Designing a nanobody against a polymerase beta nucleotidyltransferase domain

The nanobody covers two helical stretches and nearby loop residues, where hydrophobic side chains lie among charged ones. This surface belongs to the target, a polymerase beta nucleotidyltransferase domain-containing protein from unclassified Candidatus Dependentiae.

Target sequence: MHCSIKMETKMLKNIDEKTKKKIIDLISVILPEAQIYLFGSRARQDFRQSSDIDIALNTGEMIDFGIMLEIKDVLNATNIPQKIDVVDMNLISKEMRAEIEAEGILWKK

Starting nanobody: DVQLQESGGGLVQAGGSLRLSCAASGSALFGRPGGWWRQAPGKEREFVARINRRGKRDLADSVKGRFTISIDSAENTLALQMNRLKPEDTAVYYCFAISGDAYWGQGTQVTVSS

All structures and binding outcomes here are computed predictions, not measurements. Residues are numbered sequentially along each chain, without an antibody numbering scheme.

At the start, binder CDR3 residues F96 and I98 together cover target L26, V29, I30 and V74, while D101 pairs with target K22. In CDR2, binder R50, R53 and R54 reach the target's I30 backbone and acidic E70 and D73. Each round modifies the running best, initially this design.

Round 1. In which direction does G100N, in CDR3, shift predicted affinity?

Result: Downward; affinity likely drops. Binder G100 only grazes target K22, L26, A77 and T78, and with asparagine the nanobody cannot be placed reliably. Those faint contacts do not reveal why. Glycine stays.

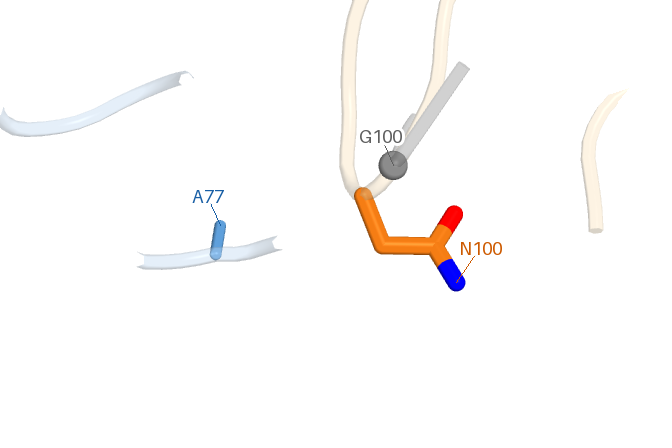
G100N beside target A77, with the old side chain in gray, the new one in orange and the target's residues in blue. Here and below, any dashes link polar atoms that lie close in one sampled model; the text goes by what most predictions agree on, which may be fewer bonds.

Round 2. How does P33H, in CDR1, affect the thermodynamic favourability of binding?

Result: It is predicted to go down. Binder P33 lightly brushes target E70 and V74, and the histidine variant has no dependable binding pose. The larger ring may be hard to accommodate against this helix. The starting design stands.

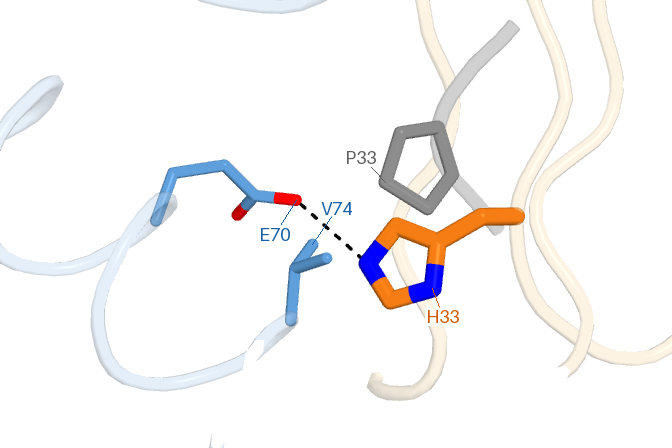
P33H with target E70 and V74.

Round 3. With P33T in CDR1 and N52P in CDR2, is the variant a stronger or weaker binder than the running best?

Result: A stronger one, by prediction. Binder T33 hydrogen-bonds to target E70, which the proline side chain cannot do, and P52 rests against E70 as asparagine does. The new bond may help, but neither substitution can be credited alone. Both carry forward.

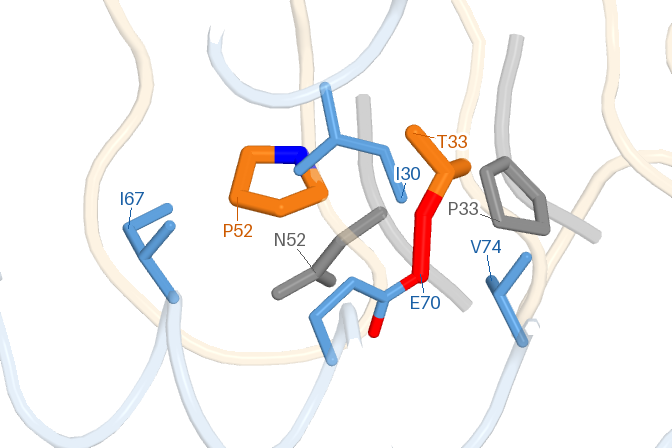
P33T and N52P with target I30, I67, E70 and V74.

Round 4. Which way does R54K, in CDR2, move affinity?

Result: Downward; affinity is expected to drop. Binder R54 forms a salt bridge with target D73 and a backbone hydrogen bond to E70, whereas the lysine variant's placement is uncertain. Both residues are positive, so arginine's reach or its broad hydrogen-bonding tip may matter. R54 stays.

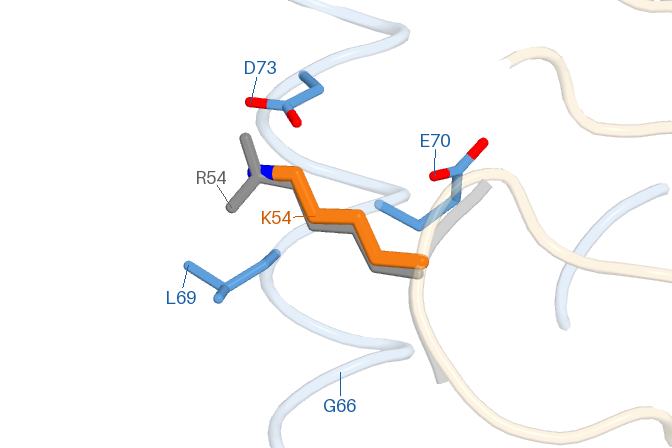
R54K laid onto the earlier design's pose, with target G66, L69, E70 and D73.

Round 5. What does A102L, in CDR3, do to the favourability of binding?

Result: Predicted favourability goes up sharply. Binder A102 scarcely reaches target L26, but leucine lies against D25 and V29. The longer side chain probably extends the hydrophobic cover over this helix. L102 joins the running best.

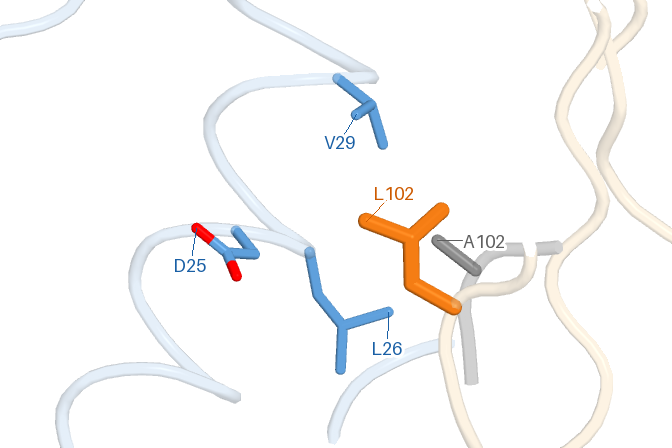
A102L with target D25, L26 and V29.

Round 6. Do R50W in CDR2 and L102I in CDR3 make a stronger binder or a weaker one?

Result: A weaker one, as modelled. Binder W50 contacts target I30, I67 and E70 but lacks arginine's hydrogen bond to the I30 backbone. Binder I102 keeps target D25 and V29 and adds L26. Elsewhere, binder W37 gains a hydrogen bond to the target V29 backbone, and R53 a salt bridge with target E70. The lost bond may outweigh these gains, though either substitution could be responsible. Neither is kept.

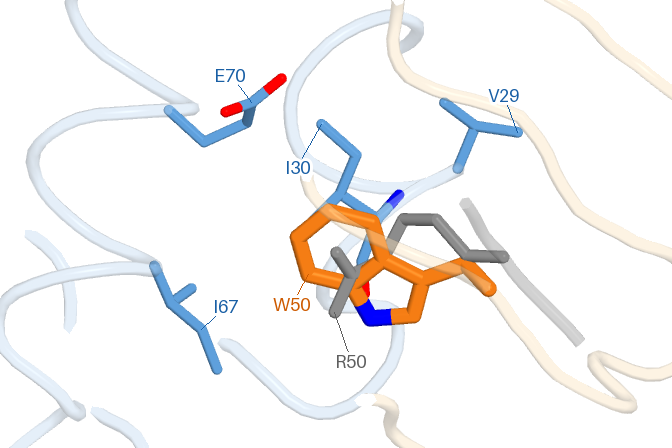
R50W with target V29, I30, I67 and E70.

Round 7. In which direction does S99A, in CDR3, shift affinity?

Result: Upward; predicted affinity rises. Neither residue holds a steady contact with the target, and binder T33 and F47 lose their packing against target E70 and P32, respectively. The contacts do not explain the gain. A99 carries forward.

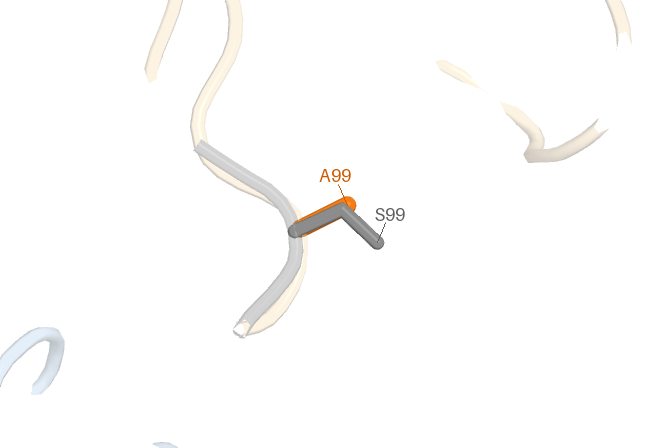
S99A, with no target residue close enough to draw.

Round 8. How does the favourability of binding respond to I98S, in CDR3?

Result: It goes down steeply in the prediction. Binder I98 bridges both helical stretches through target L26, I30 and V74, while serine reaches only V74. A small polar group probably leaves this hydrophobic patch poorly covered, and renewed packing of binder T33 against target E70 does not compensate. I98 stays.

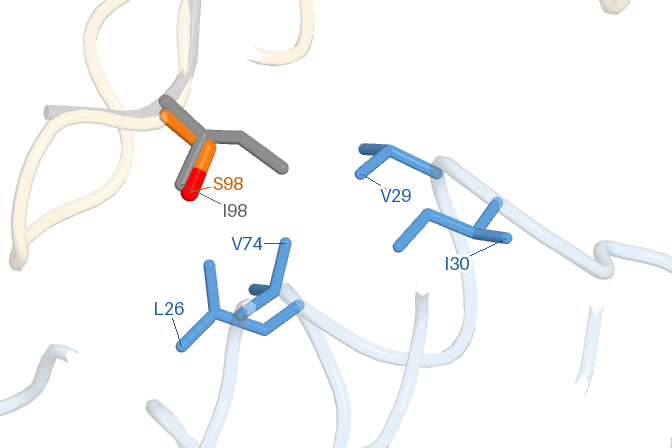
I98S with target L26, V29, I30 and V74.

Round 9. Which better describes the CDR2 variant D58Y: stronger than the running best, or weaker?

Result: It is predicted to be stronger. Binder D58 has no lasting target contact, whereas tyrosine leans on target I67. The ring plausibly buries more hydrophobic surface, and removing a negative charge near target D64 and E70 may also help. Y58 is kept.

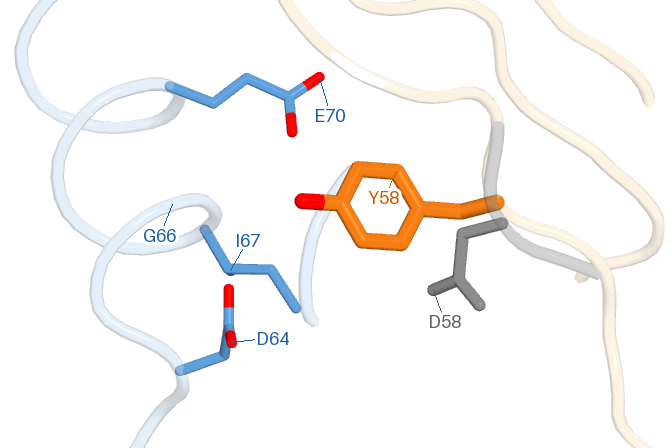
D58Y with target D64, G66, I67 and E70.

Round 10. Which way do A28I and R32H, both in CDR1, move affinity?

Result: Neither way; computed affinity is about the same. Neither binder position engages the target steadily, before or after. The pair is not adopted.

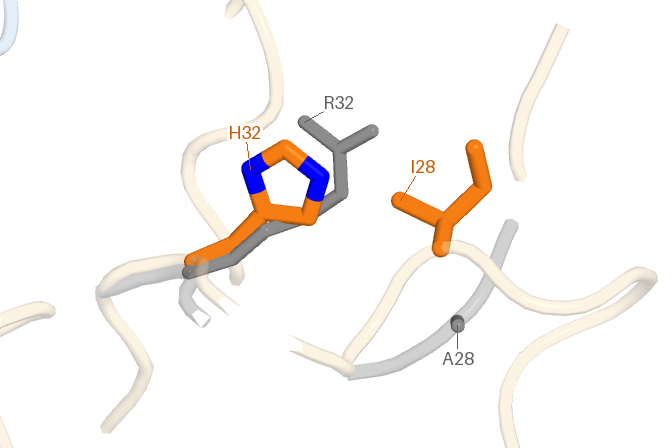
A28I and R32H, with no target residue near enough to show.

Round 11. How is the favourability of binding affected by R50I, in CDR2?

Result: It is expected to go down. Isoleucine still touches target I30, but gives up arginine's hydrogen bond to that backbone and its packing and salt bridge with target E70. Binder T33 and R53 pick up contacts with E70 without making up the difference. Together with round 6, this suggests that packing alone cannot replace arginine's polar bonding here. R50 stays.

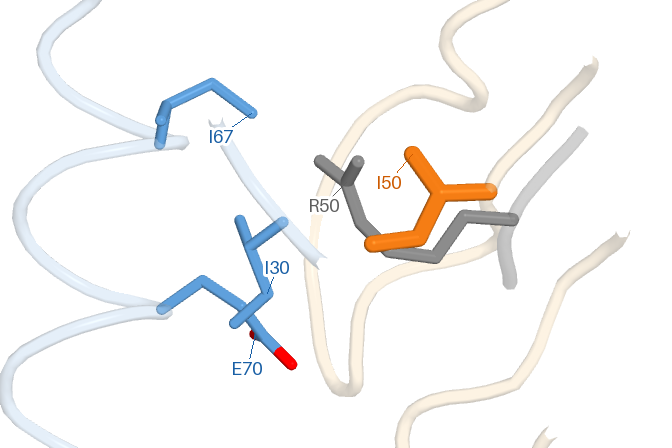
R50I with target I30, I67 and E70.

Round 12. Does F30G, in CDR1, give a stronger binder or a weaker one?

Result: Neither; it is predicted to bind about equally. Binder position 30 makes no steady target contact with or without its ring. A salt bridge appears between binder R53 and target D73, with no evident benefit. F30 remains.

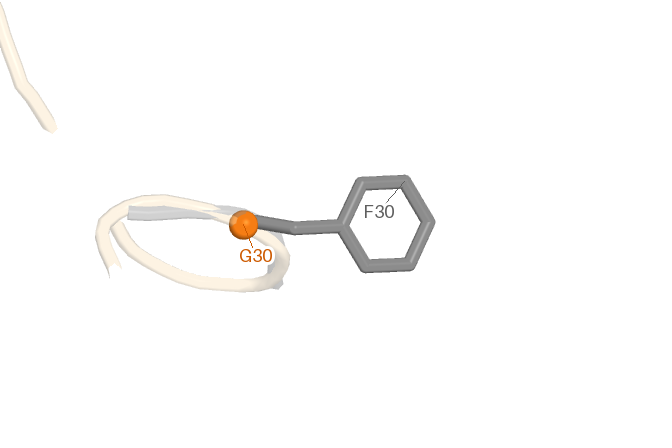
F30G, with no target residue within drawing range.

Round 13. In which direction does G34T, in CDR1, shift affinity?

Result: Neither; predicted affinity is essentially unchanged. Threonine, like glycine, finds no steady partner on the target. G34 remains.

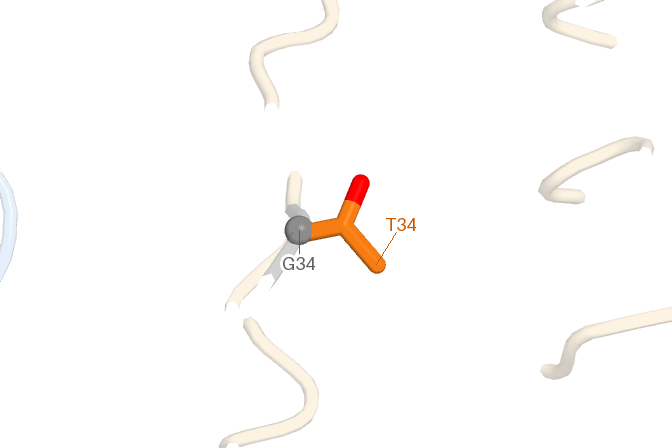
G34T, with no target residue close enough to appear.

Round 14. What do P52N in CDR2 and G100D in CDR3 do to the favourability of binding?

Result: As computed, it is about unaffected. Binder position 52 sits against target E70 either way. Binder G100 grazes target L26, A77 and T78, while D100 grazes K22, A77, T78 and N79. Binder D101 trades its salt bridge with target K22 for simple contact, and R53 settles against target D73. Despite round 1, glycine does not appear essential at 100, although the two substitutions could offset each other. Neither is kept.

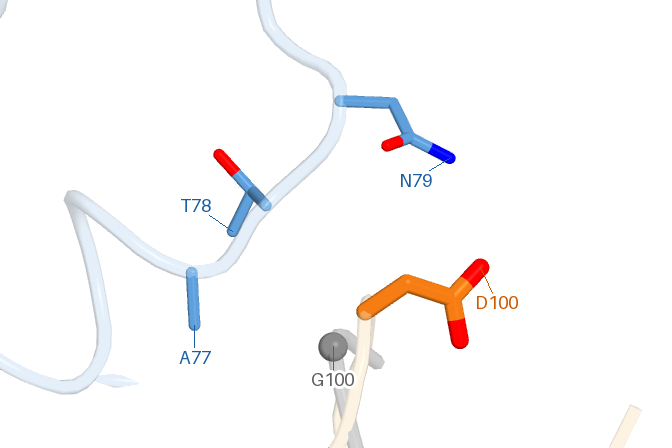
G100D with target A77, T78 and N79.

Round 15. With T33W in CDR1 and P52N in CDR2, is binding stronger or weaker?

Result: Weaker, by prediction. Binder T33 by now only brushes target E70 and V74, while tryptophan presses against both and D73. Binder N52 keeps the E70 contact, and R53 gains a salt bridge with target D73. The added contacts do not explain the loss. As with histidine, a bulky ring may suit position 33 poorly, but this pair does not isolate it. The running best stands.

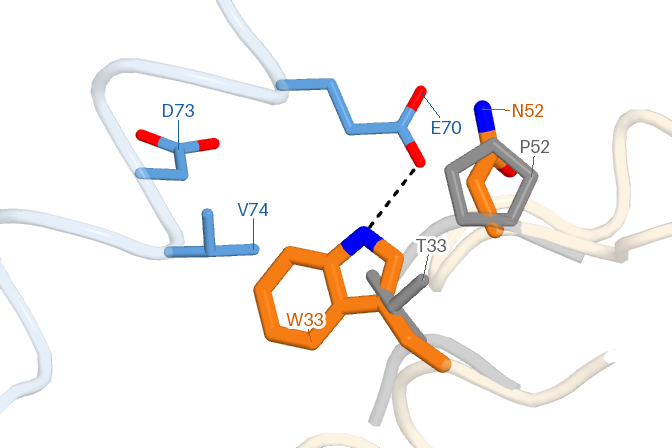
T33W and P52N with target E70, D73 and V74.

Round 16. Which way does A28I alone, in CDR1, move affinity?

Result: Neither way; expected affinity stays about level. As in round 10, neither side chain engages the target steadily. A28 remains.

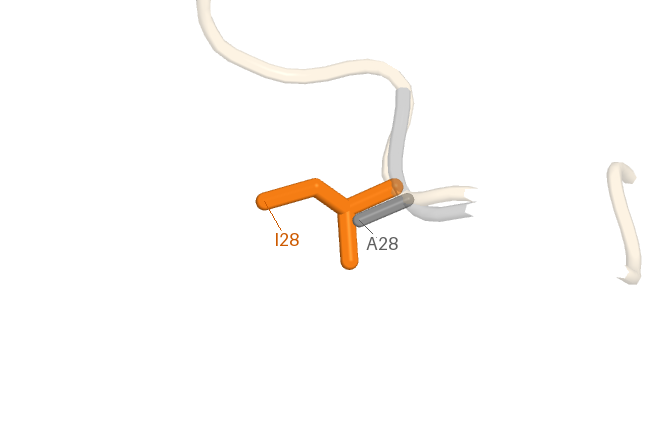
A28I, with no target residue near enough to draw.

The best design overall comes from round 9 and carries P33T, N52P, D58Y, S99A and A102L. It is predicted to bind far better than the starting nanobody, with a confidently modelled interface.

Final nanobody: DVQLQESGGGLVQAGGSLRLSCAASGSALFGRTGGWWRQAPGKEREFVARIPRRGKRYLADSVKGRFTISIDSAENTLALQMNRLKPEDTAVYYCFAIAGDLYWGQGTQVTVSS

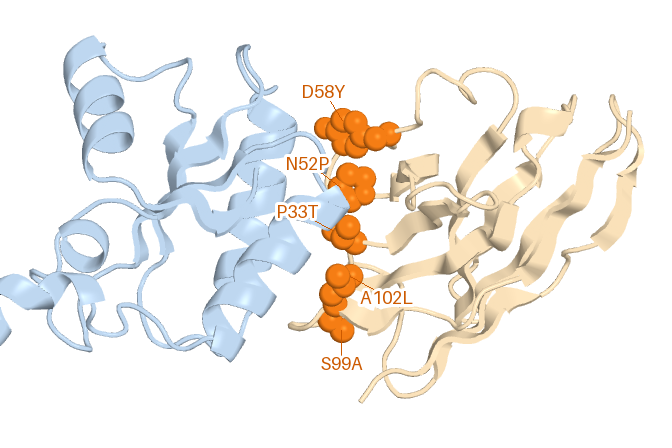
The final complex, with the target in pale blue, the binder in pale orange and side chains that differ from the start as orange spheres.

Against this target, the predictions favor sizeable hydrophobic side chains at three binder positions: I98 over target L26, I30 and V74, L102 against D25 and V29, and aromatic Y58 on I67. Binder W37, F96 and W104 also cover target V29, and D101 pairs with target K22, though these positions are untested.

They also favor arginine at binder 50, for the target's I30 backbone and E70, and at 54, for target D73. Compact T33 and P52 are favored as a pair, and alanine at 99 for no evident reason.

The substitutions to avoid, by these predictions, are a small polar residue at binder 98, hydrophobic replacements at 50, lysine at 54, asparagine at 100 and probably bulky rings at 33. The changes tried at binder 28, 30, 32 and 34, which lack steady target contacts, make little predicted difference.